Student: The target is a bacterial SnoaL-like domain-containing protein, and the site is a stretch of strands and adjoining loops, mixing hydrophobic and charged side chains.

Its sequence: MTVPTGPGDLAAVVDRLAIDDVLSSYAAGLDAQDWRLWRSIFVPEVVFDMQSVHGRPPVLEEIDKTVSVIRVQFAGFRATQHVIVNRRHTIEGDRAQVLATMQAWHWFDERCYTMFGYYDDKLVRTAEGWRLAEVQLNLTRTDGDPAVMKDAWRRGKELIANV

The starting nanobody: QVQLQESGGGLVQPGGSLRLSCAASGLSFAIYIRSWYRQAPGKERELVATTVTGTDFIQYADSVKGRFTISRDNAKNTVSLQMNSLKPEDTAVYYCNLRTFRGTSKYDYWGQGTQVTVSS

Predicted complex (target, then binder):
């Protein structure tokens, strides 16, 4: 690891910090259910590769559709906490890849479902800053009651329908 | 200004092959969604294949899986569609499409189309 000594070195440090802010906002947006913040870190159409979670192939999806779906499930959790750490960046011009360890807790009342794994994400530099273009979640282990996820979805639907 | 040029269409017998190409110029964005669509007479335009630059994403319509292959040459800003085992129902005008973004604004560009005819 070298200390920055010139303009090019400083730009790389700024890029790494900006990308880390995107990943931090991913976690913060979900856990606070701040959908404006969460939405803001993506390009308008995003590749989601959640095959390790549900076995289905990657999809290209409008981010506003993604938000409209996941906000229902998140309304049904008592709480969530996402921790995204150990970030390793590969930055080439206006494109980046980040590997990051993740751990995520999901509570439905007294029951918890915990996901362990890592993100292998791709980002692009836009006029507004770095944005996620692909999210790939790679689960390595889970713990607790997987019914938490389904129960949150069901309760979230009931809550959104009554509003 | 983004411009798209298709090539490679033509007449082919059932079971034959064609390779379509789409060269793009005027590119100034970091991400491009590159797609092939087709439109048969009297039918709606349908998606055939999609890829996203900067990712490994590829998606095909069910009707062409295993027979068609989309590929990119990023150095030449060209996307290609290799079409094998062609059937009469593949007869259509094929269009290349490029989508990109500036902030929240979406930009959508189309080529002129190239005719593919599969007939004995």
């Amino acid at each position: 690891m070298t200390v920055p000594t010139g303009p090019g070195d400083l730009a790389a440090v700024v890029d790494r910090l900006a990308i880390d802010d995107v990943l931090s906002s991913y976690a913060a947006g979900l856990d606070a259910q701040d959908w404006r913040l969460w939405r803001s870190i993506f390009v308008p159409e995003v590749v989601f590769d959640m095959q390790s979670v549900h076995g289905r192939p990657p999809v290209l999806e409008e981010i506003d559709k993604t938000v409209s779906v996941i906000r229902v499930q998140f309304a049904g959790f008592r709480a969530t906490q996402h921790v995204i750490v150990n970030r390793r960046h590969t930055i080439e011009g206006d494109r980046a890849q980040v590997l990051a360890t993740m751990q995520a807790w999901h509570w439905f009342d007294e029951r918890c479902y915990t996901m362990f794994g890592y993100y292998d994400d791709k980002l692009v530099r836009t006029a507004e800053g770095w944005r996620l273009a692909e999210v790939q979640l790679n689960l390595t282990r889970t713990d607790g009651d997987p019914a938490v996820m389904k129960d949150a979805w069901r309760r979230g639907k009931e809550l959104i329908a009554n509003v | 200004q983004v411009q798209l040029q298709e090539s490679g269409g033509g007449l082919v017998q059932p079971g034959g092959s064609l390779r379509l190409s789409c060269a793009a110029s005027g590119l100034s964005f970091a991400i491009y969604i590159r797609s092939w669509y087709r439109q048969a007479p009297g039918k709606e335009r349908e998606l055939v294949a999609t890829t996203v630059t900067g990712t490994d994403f590829i998606q095909y319509a069910d009707s062409v899986k295993g027979r068609f292959t989309i590929s990119r040459d990023n150095a030449k800003n060209t996307v290609s569609l290799q079409m094998n085992s062609l059937k009469p129902e593949d007869t259509a005008v094929y269009y290349c499409n490029l989508r990109t973004f500036r902030g929240t604004s979406k930009y959508d560009y189309w080529g002129q189309g190239t005719q593919v005819t599969v007939s004995s």

Tutor: The structures are model-generated, and the binding effects are predicted from them, not measured. Numbering runs sequentially along each chain, without an antibody scheme.

Student: What do the binder mutations A30P and F101I do?

Tutor: In CDR1, the A30 backbone hydrogen-bonds to target R95; in CDR3, F101 rests against target P44 and E45. This variant is predicted to bind far worse. It cannot be placed reliably on the target, so there are no contacts to explain why.

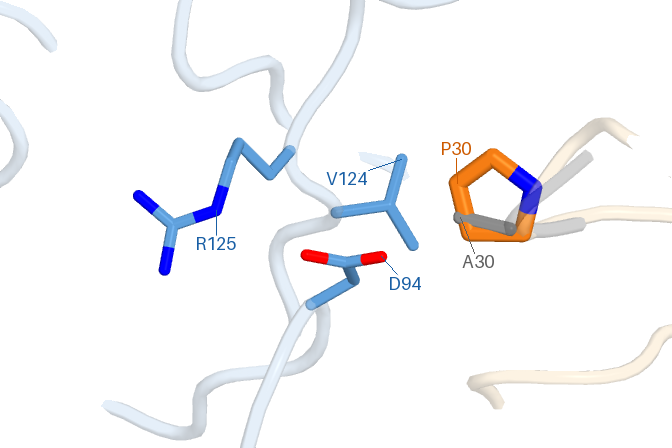
A30P is shown with target D94, V124 and R125, the old side chain gray, the new one orange and target residues blue. Dashes in these pictures mark polar contacts in a single prediction; the description keeps to bonds found in a majority of the models.

Student: And R102T with G103R, again on the starting design?

Tutor: Both sit in CDR3, where R102 grazes target E128 and the G103 backbone hydrogen-bonds to it. The modelled interaction gets weaker. T102 only brushes target P44, and R103 lies against E128 without the hydrogen bond, which may be the costly loss.

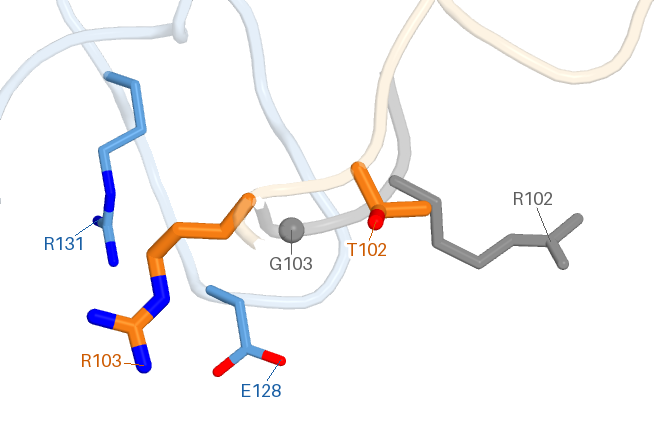
G103R and R102T appear with target E128 and R131.

Student: What about A30P with S105T?

Tutor: A30 has its backbone bond to target R95, while S105 in CDR3 makes no lasting contact. The pair is computed to be favorable and becomes the running best. Neither new residue holds the target, but binder T55 gains target A133, binder F101 trades target E45 for T126, and framework R72 nears the similarly charged target R95. Proline may reshape CDR1 and shift the pose. Its acceptance here also casts suspicion on F101I earlier.

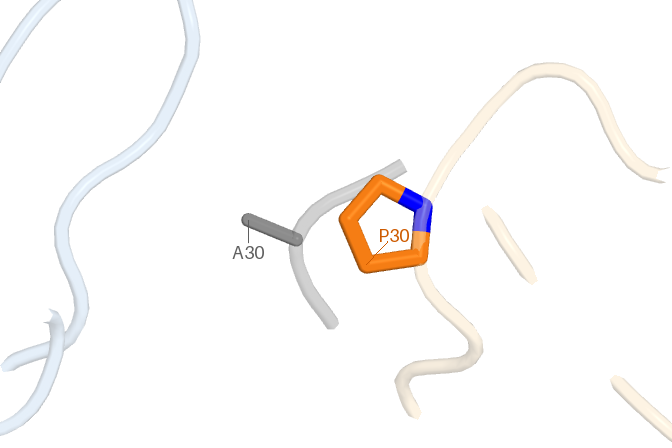
A30P is shown with the old binder laid onto the new pose.

Student: Building on that, how does T53S fare?

Tutor: T53 in CDR2 just reaches target V124. Predicted binding is essentially unchanged, so the mutation is left behind. Serine makes the same faint contact, suggesting that threonine's methyl matters little.

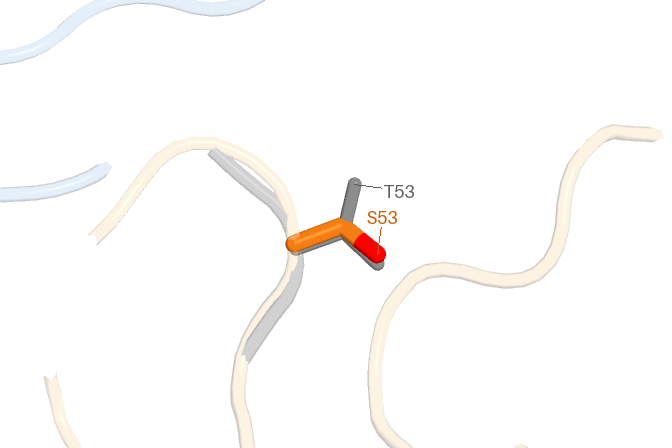
T53S is seen close up.

Student: And T53S together with T104S?

Tutor: T53 skims target V124, and T104 in CDR3 leans on target R39. The modelled interaction stays about level, and neither mutation is kept. S53 still skims V124, while S104 lightly touches target R39 and P44, so the closer R39 contact seems dispensable.

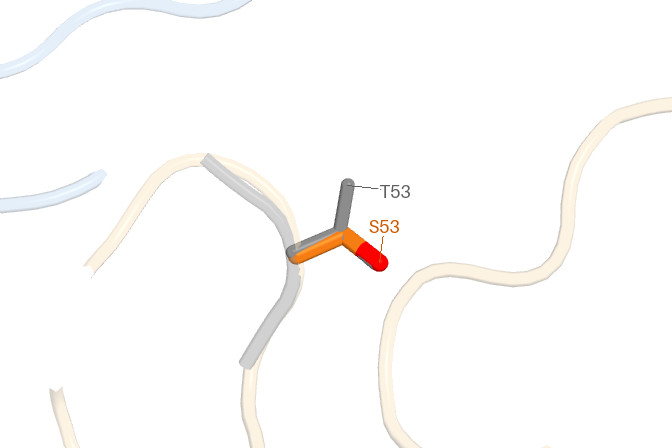
T53S is shown within the double variant.

Student: What happens with D56R and T104S?

Tutor: D56 in CDR2 hardly meets target K122 and E134; T104 rests on target R39. This variant is predicted to strengthen binding, and both mutations carry forward. R56 forms salt bridges with target D120 and E134, hydrogen-bonds to the D120 backbone, and bonds to E134 through its own backbone. It also lies along K122 despite their like charges, and binder T55 gains target V47. Since S104 repeats its light contacts from the neutral variant, arginine's reach toward the acids probably explains the gain.

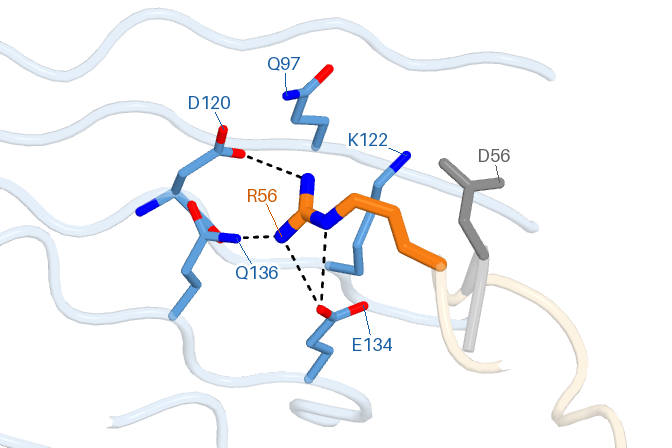
D56R is shown among target D120, K122 and E134.

Student: How about Y32R with F57Y?

Tutor: Y32 in CDR1 contacts target V43 and A133 and hydrogen-bonds to the E45 backbone. F57 in CDR2 covers target V47, P58, V59 and L60. Together the mutations are predicted to weaken binding. R32 turns to target V124 and the R125 backbone, and CDR3 contacts shift, while Y57 covers the same patch. Losing Y32's anchorage is a plausible cause, though the added hydroxyl at 57 could contribute.

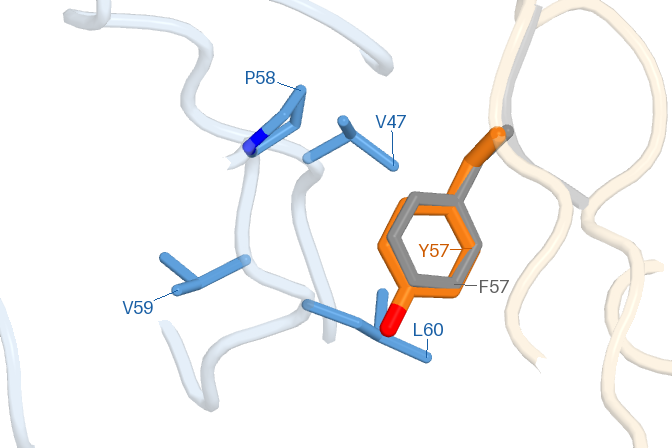
F57Y appears beside target V47, P58, V59 and L60.

Student: And Y32R with R56Y?

Tutor: Y32 holds target V43, E45 and A133, while R56 bridges target D120 and E134. Here the modelled interaction gets much weaker. R32 again moves to target V124 and R125, and Y56 merely grazes E134. The larger drop than in the previous variant suggests that the lost salt bridges matter.

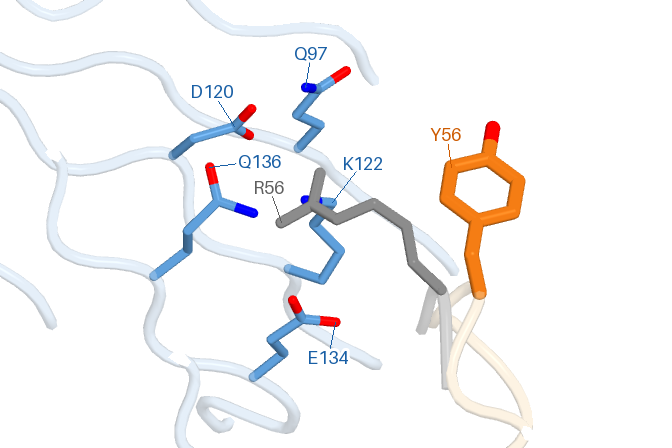
R56Y is drawn with target D120, K122 and E134.

Student: What does D108E do?

Tutor: D108 in CDR3 has no persistent target contact. The variant is predicted to bind better and becomes the running best. E108 has no persistent contact either, so the interface does not explain the gain.

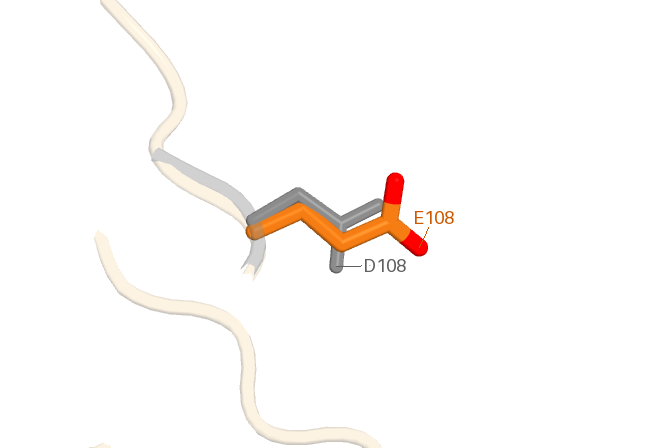
D108E is seen close up.

Student: What about I33R?

Tutor: I33 in CDR1 sits against target E45 and L60. The mutation is computed to be strongly unfavorable. Arginine scarcely touches either, and neighboring binder Y32 loses target V43, A133 and its bond to E45. Despite the nearby acid, this spot apparently suits a compact hydrophobic side chain.

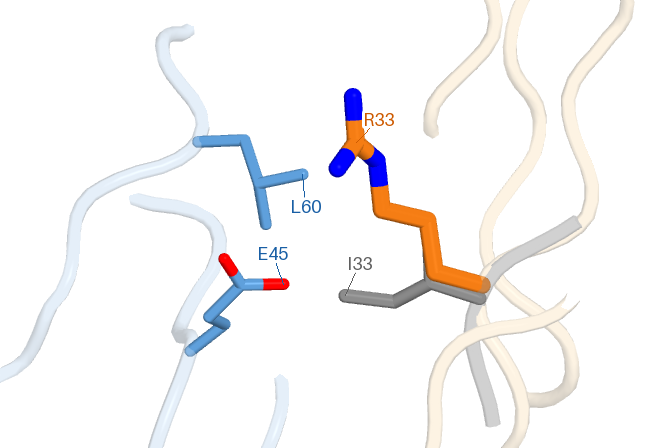
I33R is shown with target E45 and L60.

Student: And S104R?

Tutor: S104 brushes target R39 and P44. Predicted binding hardly moves, so serine stays. R104 makes a salt bridge with target D64 but also presses against positive R39; attraction and repulsion may cancel.

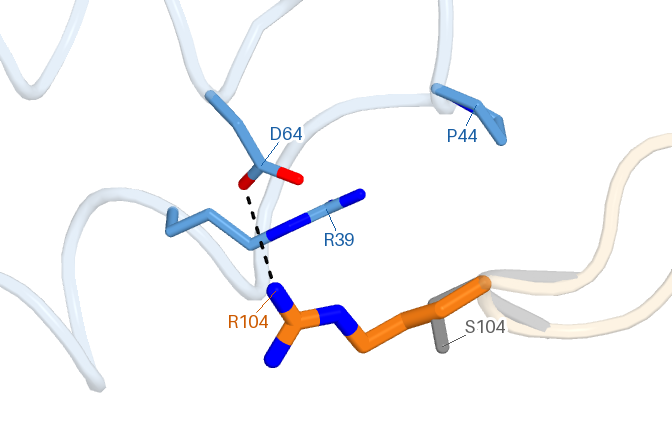
S104R appears with target R39, P44 and D64.

Student: How do F57Y and K106Y fare?

Tutor: F57 covers its hydrophobic patch, and K106 in CDR3 lies on target P44 and E45 with a salt bridge to E62. The pair is predicted to weaken binding greatly. Y57 retains the patch; Y106 retains P44 and E45, hydrogen-bonding to the latter, but gives up the bridge. Binder Y32 loses target A133, and binder I33 loses target L60. The missing charge may hurt, though neither mutation is isolated.

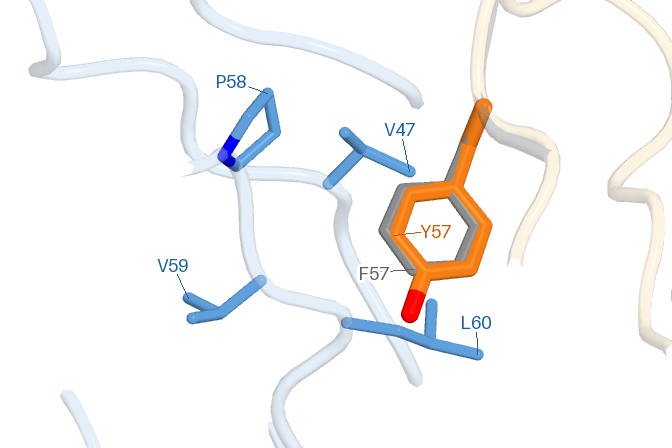
F57Y is drawn against target V47, P58, V59 and L60.

Student: What about F57I with S104Y?

Tutor: F57 spans target V47 and P58 through L60, whereas S104 only skims target R39 and P44. This variant is predicted to bind much worse. I57 keeps only V47, which binder V52 loses. Y104 settles on target R39 and S40, and binder K106 gains a salt bridge to target E45. The likeliest problem is that isoleucine cannot cover the surface an aromatic ring does.

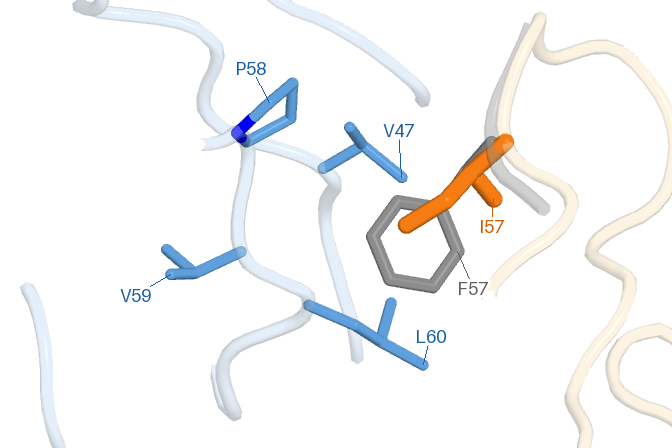
F57I is shown beside target V47, P58, V59 and L60.

Student: And T53L with G54N?

Tutor: Both CDR2 residues lightly touch target R95 and V124, and G54 also grazes K122. The modelled interaction gets far weaker. Both replacements contact R95, and N54 hydrogen-bonds to the backbones of target A96 and L123. However, binder Y32 leaves target V43, A133 and its E45 bond for V124 and R125. Extra bulk in this turn may dislodge more valuable contacts than it adds.

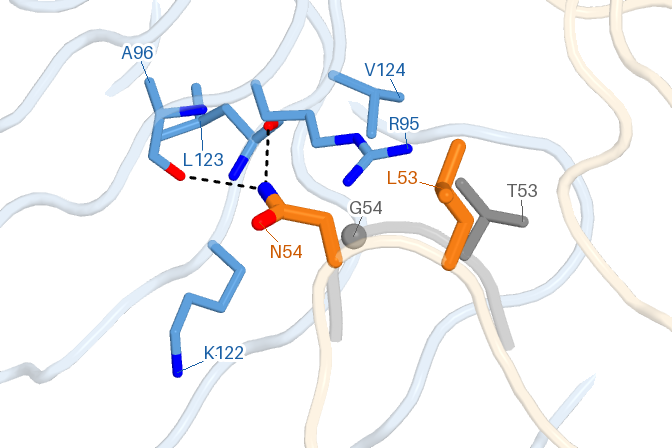
G54N and T53L appear with target R95, A96, L123 and V124.

Student: What do Y32P and R56S do?

Tutor: Y32 engages target V43, E45 and A133; R56 engages target D120, K122 and E134. The combination is computed to be highly unfavorable. P32 has no lasting contact, and S56 hydrogen-bonds to E134 without any salt bridge. Binder V52 and F101 also lose contacts. Both replaced residues probably act as anchors, though their shares cannot be separated.

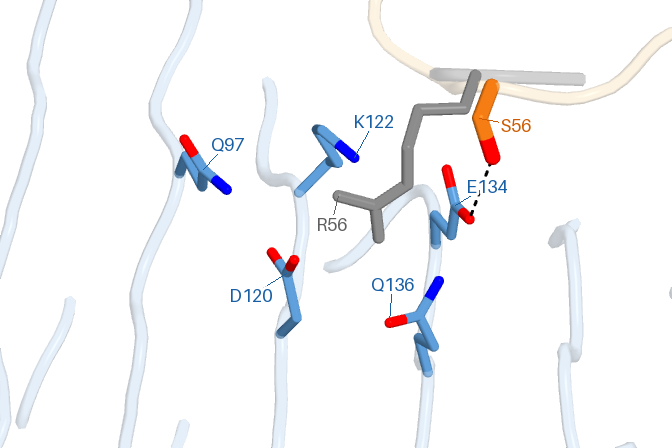
R56S is shown among target D120, K122 and E134.

Student: And R56S with R99K?

Tutor: R56 pairs with target D120 and E134, and R99 in CDR3 with target E45. These mutations are predicted to weaken binding. K99 preserves its salt bridge and binder K106 adds one to E45, but S56 scarcely reaches E134, and binder Y32 loses target A133. Losing R56 again seems the likelier cause.

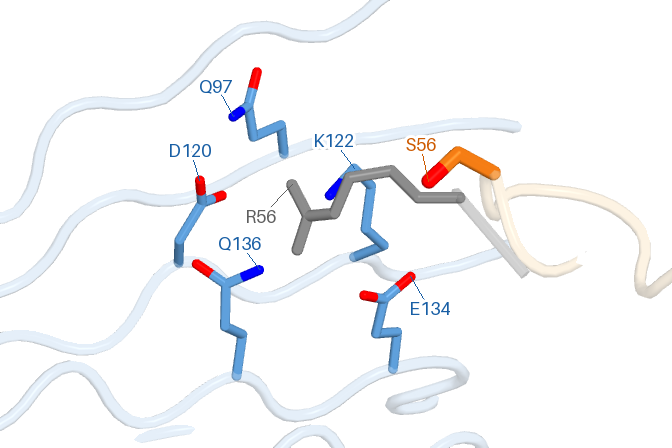
R56S is drawn with target D120, K122 and E134.

Student: Which design comes out best overall?

Tutor: The one carrying A30P, D56R, S105T, T104S and D108E, which is predicted to bind far better than the start, with a confidently modelled interface.

Its sequence: QVQLQESGGGLVQPGGSLRLSCAASGLSFPIYIRSWYRQAPGKERELVATTVTGTRFIQYADSVKGRFTISRDNAKNTVSLQMNSLKPEDTAVYYCNLRTFRGSTKYEYWGQGTQVTVSS

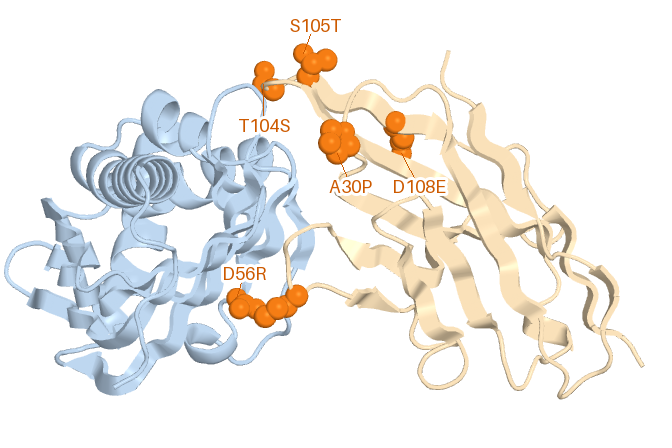
The final complex shows the target pale blue, the binder pale orange and the changed side chains as orange spheres.

Student: So what does this target want from a binder?

Tutor: The predictions favor hydrophobic cover around target V47 and L60, supplied by binder F57's ring, V52 and I33, with binder Y32 bonded to the target E45 backbone and binder F101 against target V43, P44 and T126. Around these, they favor positive side chains facing acids: binder R56 for target D120 and E134, R99 for E45, and K106 for E62.

Binder position 104 appears to accept threonine, serine or arginine, while P30, T105 and E108 come without direct contacts to explain them. The predictions argue against arginine at 33 and, less cleanly because the mutations come in pairs, against enlarging 53 and 54 or replacing Y32, R56, F57, F101 or K106. A new hydrogen bond seems a poor trade when it disturbs those anchors.